# Side-chain changes at the interface of a minibinder with necrosis-inducing secreted protein 1

The starting design was an 89-residue helical minibinder that lay across several strands of its target, necrosis-inducing secreted protein 1 from Hypocreomycetidae. All structures were modelled, and every effect on binding described here is a prediction drawn from them, not a measurement.

Target sequence: MQFLTSLAAAASLVSLASARISGIALPQTVKAGDNINAIVVTEGYIQSVQDIAIAFGVAPAASAYPGTLSTLLGSFYLGPEQSNVQNNITEPITIPESLVPGEYVIAASLFSLYGASSSPTVSNYNVTVNVGNETSTTYVRSQFYVGNSNSTVCLGGYTRKI

Starting design: DSEAEQFMQMLEENMPPQSKEEKALYKKLKKELKKAGGDDDKAFKAFEKVLKKSEKKFDKEEDPIAKIRLQEMKELAAFMKKKAKKKKQ

Co-folded model of the target and the binder:
């Protein structure tokens, strides 16, 4: 009957609610000593993921190295309740008071288990921020790749023209 | 497929709308794609106009990610527009 068909269609719609972490976002300028919200950015994704933990670090831009967090800003458990979520996740971090004004990289390392095989995966994100007189309300996001079968484009990672 | 069609495909696949405002924006972009009838120059001019007009709505958003997403849509449009001009060679 029509009711059984309608119920199946509704069940199909429910199966589309999944997401993964795709990057981080930070204020474009941060003041040394401020408590700020780092945003862990999510995007729609069809494969399930178990996000375990994310850690943030900071280094002067001139001495930032791939795969190293340098000065630890914080580390955060994620777990089942913060995996596959559609909403962005907020993590509180404190900018060290010792940072002199200048250009810095805030980096994050995310540990996850991907898909049905629970494949251990490390994802690294970074954002260049300025340490200055006032924490901005304007945010910048880490690089974000979009593509299709024909091409891939890198977006985000806004670098201020100074 | 044209570069304008690829632009919409990339948005829908990689940046699915997260709000009613974004859903409305994507509907407008799709209408302009159809109007352009495969002419990439016409399509990207229209896309850029629609994206610029949406800035007022998105400037009111408290969520900083919504503003970032609109700026990224503009970046993608600019990139794909440049790519379409190279192809006309």
């Amino acid at each position: 009957m029509q009711f059984l068909t309608s119920l199946a269609a509704a069940a199909s719609l429910v199966s589309l609610a999944s997401a993964r972490i795709s990057g981080i976002a930070l204020p474009q300028t941060v003041k040394a000593g401020d408590n700020i919200n780092a945003i862990v950015v999510t995007e729609g994704y069809i494969q399930s993921v178990q996000d375990i933990a994310i850690a943030f670090g900071v280094a002067p831009a001139a001495s930032a190295y791939p795969g190293t967090l340098s000065t630890l800003l914080g580390s955060f458990y994620l777990g089942p309740e913060q995996s596959n979520v559609q909403n962005n996740i907020t993590e509180p971090i404190t900018i060290p008071e010792s940072l002199v004004p200048g250009e810095y990289v805030i980096a994050a390392s995310l540990f996850s288990l991907y898909g049905a095989s629970s494949s251990p995966t490390v994802s690294n994100y970074n954002v260049t921020v300025n340490v200055g007189n006032e924490t901005s309300t304007t945010y910048v996001r880490s690089q974000f790749y979009v593509g299709n079968s024909n091409s891939t484009v890198c977006l985000g990672g806004y670098t201020r023209k100074i | 497929d044209s570069e304008a069609e690829q632009f919409m495909q990339m948005l829908e696949e990689n940046m699915p709308p997260q709000s009613k405002e974004e859903k409305a924006l994507y509907k407008k972009l799709k209408k302009e794609l159809k109007k352009a009838g495969g002419d990439d120059d016409k399509a990207f001019k229209a896309f850029e106009k629609v994206l610029k007009k949406s800035e007022k709505k998105f400037d009111k958003e408290e969520d900083p990610i919504a503003k970032i997403r609109l700026q990224e849509m503009k970046e993608l449009a600019a990139f794909m527009k440049k790519k379409a001009k190279k192809k006309k060679q």

Helix 1 of the binder ran beside target residues V146 to S151, and M15, in the following loop, touched target F144 and V146. Helix 4 stretched from target I39 and Y139, past R141, to V153 and L155. Each candidate was compared with the baseline, the best design up to that point.

## 1. Q6E+E13N+E72Y

The Q6E+E13N+E72Y mutant was predicted to bind far less avidly than the baseline, and it could not be placed reliably on the target. Binder Q6 had hydrogen-bonded to target N150, while E13 only grazed G147 and N148. Binder E72 had formed a salt bridge with target R141 and rested against L155. Tyrosine is bulkier and uncharged, making it a plausible cause, although no change was isolated.

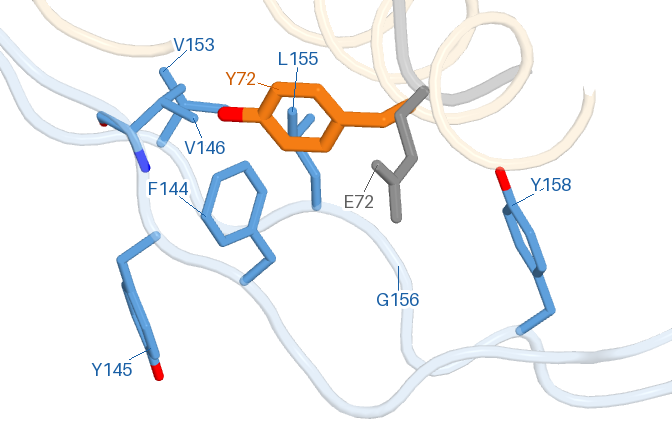
E72Y, overlaid on the baseline pose near target F144, V146 and L155, with the old side chain in gray, the new one in orange and target residues in blue. The close-ups each come from a single predicted structure, whose polar contacts are dashed; the discussion ignores those that don't recur across predictions.

## 2. Q18K+I65M+F79H

In terms of predicted binding, Q18K+I65M+F79H was an improvement. In the binder's loop, Q18 had scarcely reached the target, whereas K18 hydrogen-bonded to N88 and the backbone of T42. On helix 4, the longer, flexible M65 kept isoleucine's contact with target I39 and extended to V41 and R141. H79 lay against target V153, as phenylalanine had. The gain could not be assigned to one change, and all three entered the baseline.

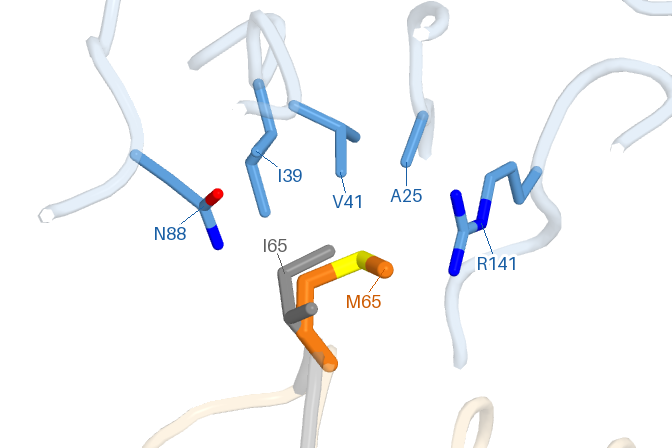
I65M beside target I39, V41 and R141.

## 3. E13D+N14K+L76I

The model suggested that E13D+N14K+L76I left affinity much lower than before. Binder K14 still touched target V146 but lacked asparagine's hydrogen bond to the G147 backbone. I76, branched closer to the main chain than leucine, retained target V146 and L155 but lost V153, and D13 made no lasting contact. The binder also moved, breaking the salt bridge from its R69 to target E43. Any of these losses may have contributed.

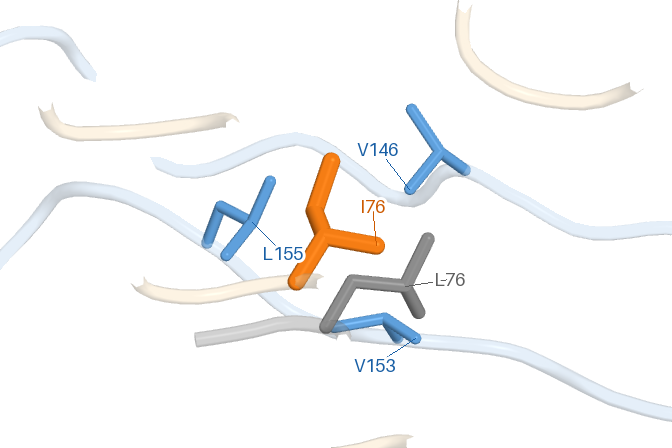
L76I among target V146, V153 and L155.

## 4. E72P

The E72P mutant was expected to bind far more weakly than the baseline, and no dependable placement emerged. This single change removed the salt bridge to target R141 and the glutamate's contact with L155. Proline also lacks the backbone hydrogen that a helix needs, so distortion of helix 4 may have mattered alongside the lost charge.

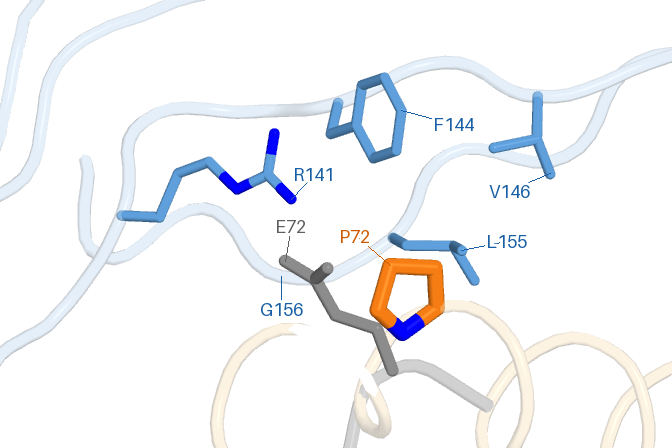
E72P, overlaid on the baseline pose near target R141, F144 and L155.

## 5. I68V+K83E

For predicted binding, I68V+K83E was a step backward. Binder I68 had covered target Y139, V140 and R141, but the shorter valine reached only Y139. Reversing the charge at binder position 83 removed a hydrogen bond to target S151. The binder settled differently, with helix 1 losing contacts around G147 and N148 and meeting the target's N-terminal L4, T5 and L7. The effects of the two changes could not be separated.

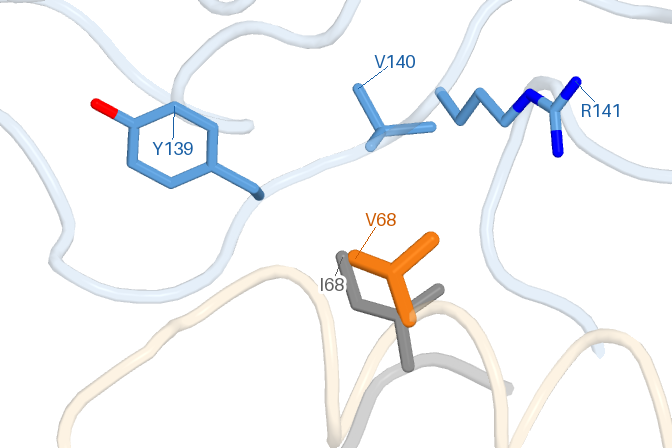
I68V next to target Y139, V140 and R141.

## 6. M15W

According to the model, M15W lowered affinity sharply. Tryptophan kept the methionine's contact with target F144 and added V146. Elsewhere, however, binder Q6 lost its hydrogen bond to N150, and K18 exchanged its bonds to T42 and N88 for one to the Q86 backbone. The large, rigid ring may have fitted only by disturbing its neighbours.

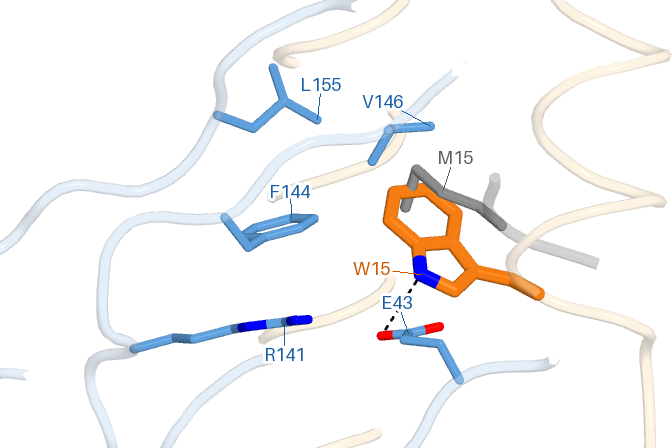
M15W beside target F144 and V146.

## 7. Q9E+E72G+E75D

The Q9E+E72G+E75D mutant was predicted to bind far less tightly than the baseline, and its position on the target was uncertain. Binder Q9 had hydrogen-bonded to target N148, and E75 to the backbone of G156, which a shorter aspartate might not reach. Glycine at position 72 could not pair with R141 and would tend to loosen the helix. Loss of E72 was the feature shared with candidates 1 and 4, which also lacked a reliable placement.

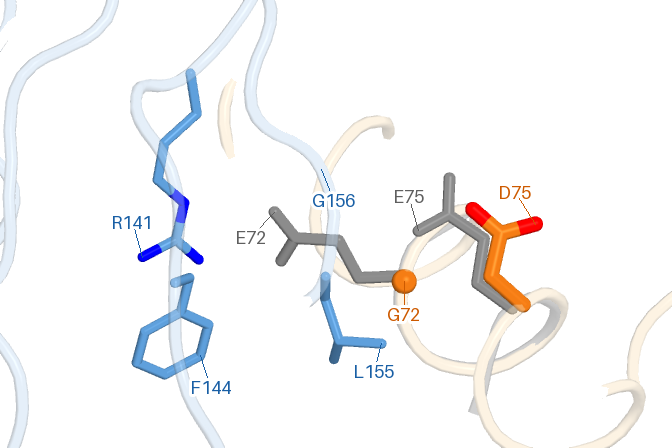
E72G and E75D, overlaid on the baseline pose near target R141, L155 and G156.

## 8. D1S+K18Q+Q71E

In predicted binding, D1S+K18Q+Q71E was neither a gain nor a loss, and the baseline was retained. Binder positions 1 and 71 had no stable target contact before or after. Restoring Q18 removed the hydrogen bonds to target T42 and N88, suggesting that these were dispensable, although new contacts from binder E72 to F144 and E75 to L155 may have compensated.

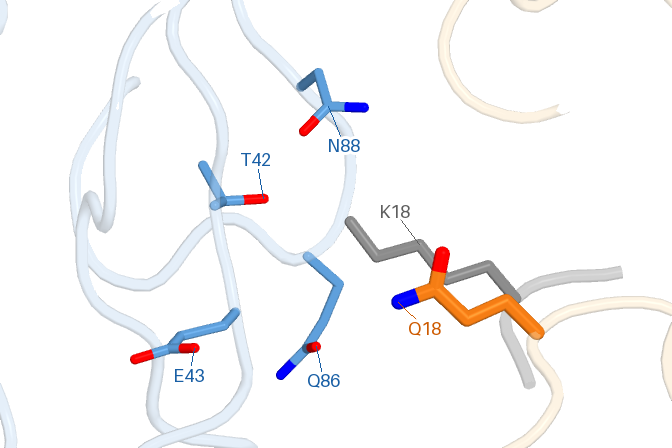
K18Q near target T42, E43 and N88.

## 9. M10V

The model indicated that M10V left affinity about where it was, so the change was not adopted. Like methionine, this valine on helix 1 lay against target G147 and N148, but it touched V146 in place of S151. Binder L76 lost its own contact with V146, and K83 its hydrogen bond to S151. The gains and losses appeared to balance.

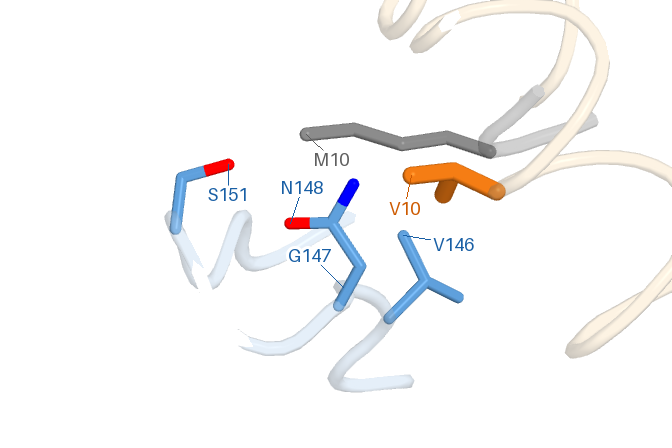
M10V alongside target V146, G147, N148 and S151.

## 10. M10Q+N14Q+H79F

The M10Q+N14Q+H79F mutant was expected to bind less avidly than the baseline. Binder Q14 preserved the contact with target V146 and the hydrogen bond to the G147 backbone, and F79 remained against V153. The polar Q10, however, touched only V146, giving up G147, N148 and S151. Position 10 may therefore prefer a nonpolar side chain, though the accompanying changes could also have been responsible.

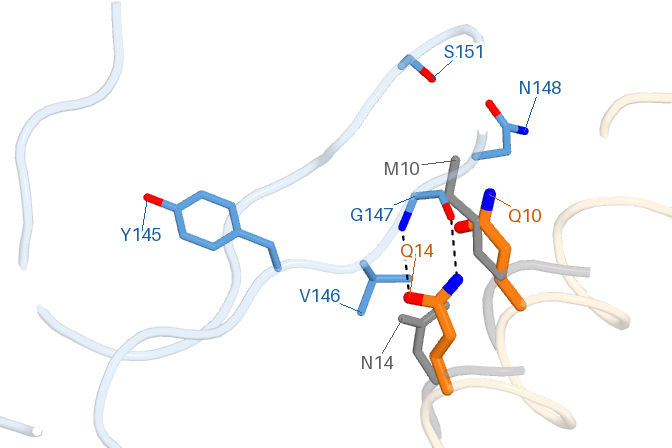
N14Q and M10Q near target V146, G147 and N148.

## 11. M10I

As computed, M10I was an improvement in binding, and it was carried into the baseline. Isoleucine rested against target V146, G147 and N148, while the contacts of binder L76 with V146 and K83 with S151 were lost. Valine had shown the same pattern without a gain, so the contacts alone did not explain the result. Isoleucine's additional carbon may have filled the space more closely.

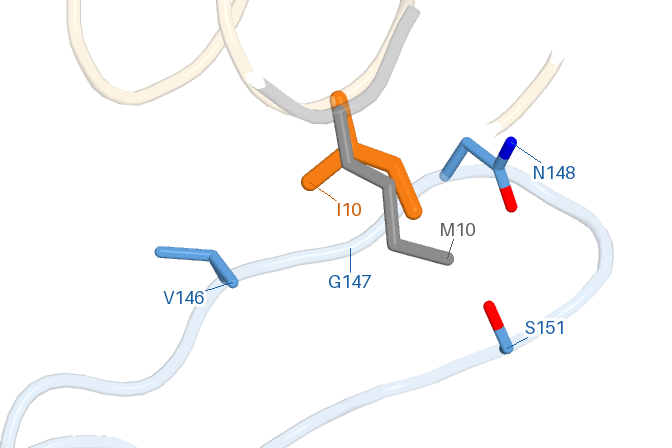
M10I alongside target V146, G147 and N148.

## 12. Q9L

The model suggested that Q9L reduced affinity. Binder Q9 had hydrogen-bonded to target N148, whereas leucine, having no polar side-chain group, made no persistent contact. Binder Q6 took up a bond to N148, but this apparently did not replace a polar partner at position 9.

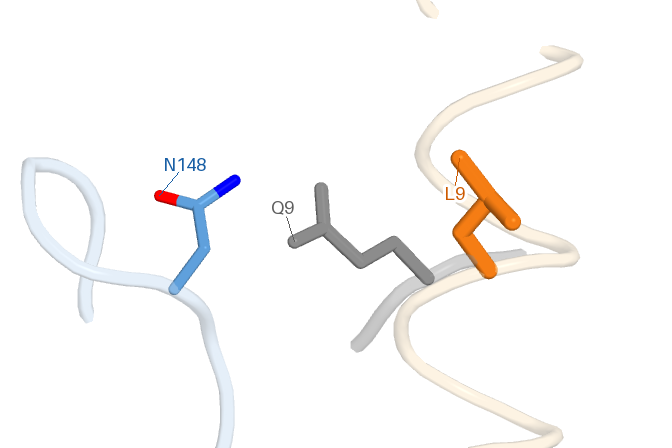
Q9L near target N148.

## 13. E13M

The E13M mutant was predicted to bind much as the baseline did, and it was set aside. Both side chains merely brushed target G147 and N148. Binder position 13 seemed too peripheral for this exchange of charge for hydrophobicity to matter.

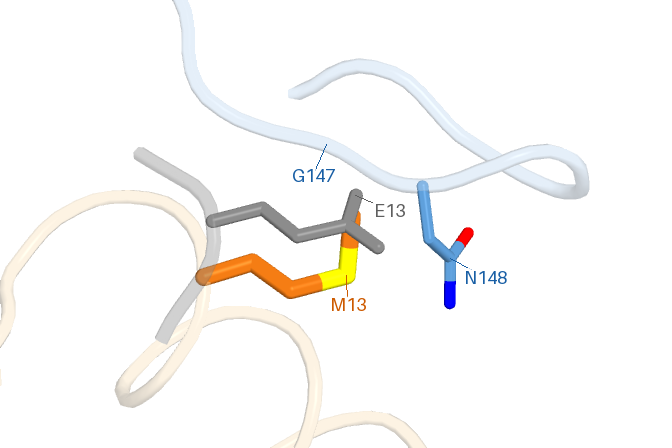
E13M near target G147 and N148.

## 14. M15Q+D63M+M80I

In modelled binding, M15Q+D63M+M80I was a large step backward. Binder D63 and M80 had made only marginal contact with target N88 and S151, respectively, and their replacements made no consistent contact. Q15 touched target F144 and V146, placing a polar amide against nonpolar side chains. Binder Q9 also lost its bond to N148, M65 its contact with R141, and L76 its contact with L155. Together with M15W, this suggested a preference for a slender, nonpolar residue at position 15, although M15Q was not tested alone.

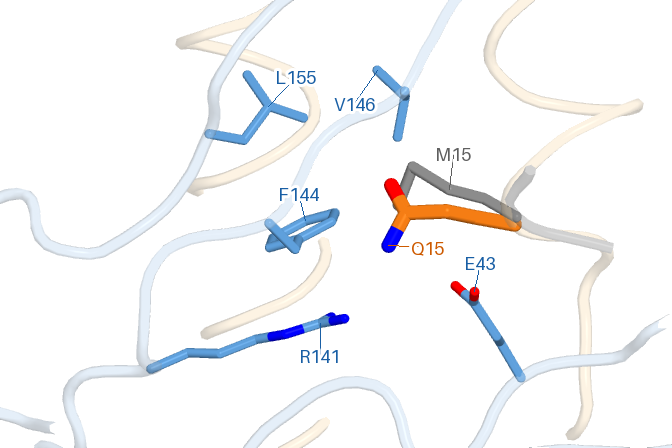
M15Q beside target F144 and V146.

## 15. Q9E+I68V

The model suggested that Q9E+I68V raised affinity, and both changes were kept. Binder E9 maintained the hydrogen bond to target N148, whose amide can donate to a carboxylate. V68 again touched only Y139, while binder K83 regained its bond to S151. The contacts did not clearly account for the gain, and neither change was isolated. Both had appeared in candidates predicted to bind more weakly, which pointed toward the other changes there: K83E in candidate 5, and E72G or E75D in candidate 7.

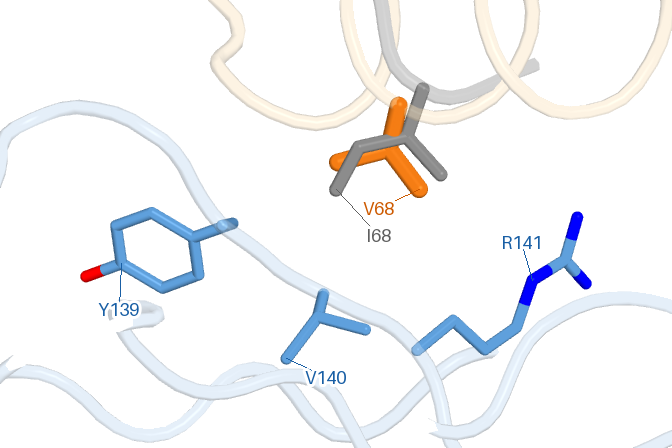
I68V next to target Y139, V140 and R141.

## The final design and the preferences of the target

Candidate 15 was the best design overall, carrying Q9E+M10I+Q18K+I65M+I68V+F79H. Its interface was modelled with confidence, and it was predicted to bind far better than the starting design.

Final design: DSEAEQFMEILEENMPPKSKEEKALYKKLKKELKKAGGDDDKAFKAFEKVLKKSEKKFDKEEDPMAKVRLQEMKELAAHMKKKAKKKKQ

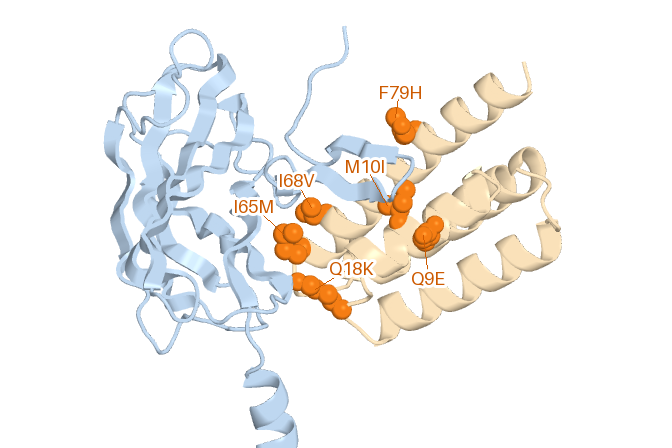
The final complex, with the target in pale blue, the binder in pale orange and the side chains that differ from the start as orange spheres.

On binder helix 4, the predictions favored keeping E72 opposite target R141, with nonpolar residues on either side. P64 and M65 covered the area around target I39, V68 sufficed against Y139, and L76 met V153 and L155. Either histidine or phenylalanine at position 79 reached V153, and K83 supplied a hydrogen bond to S151.

On helix 1, they favored a hydrogen-bonding side chain at position 9 for target N148, isoleucine at position 10 against V146 to N148, and an amide at position 14 for the G147 backbone. Binder positions 1, 13, 18 and 71 appeared more tolerant. The changes to avoid were replacement of E72, leucine at position 9 and tryptophan in place of M15. On less direct evidence, the predictions also disfavored glutamine at position 10 or 15 and glutamate at position 83.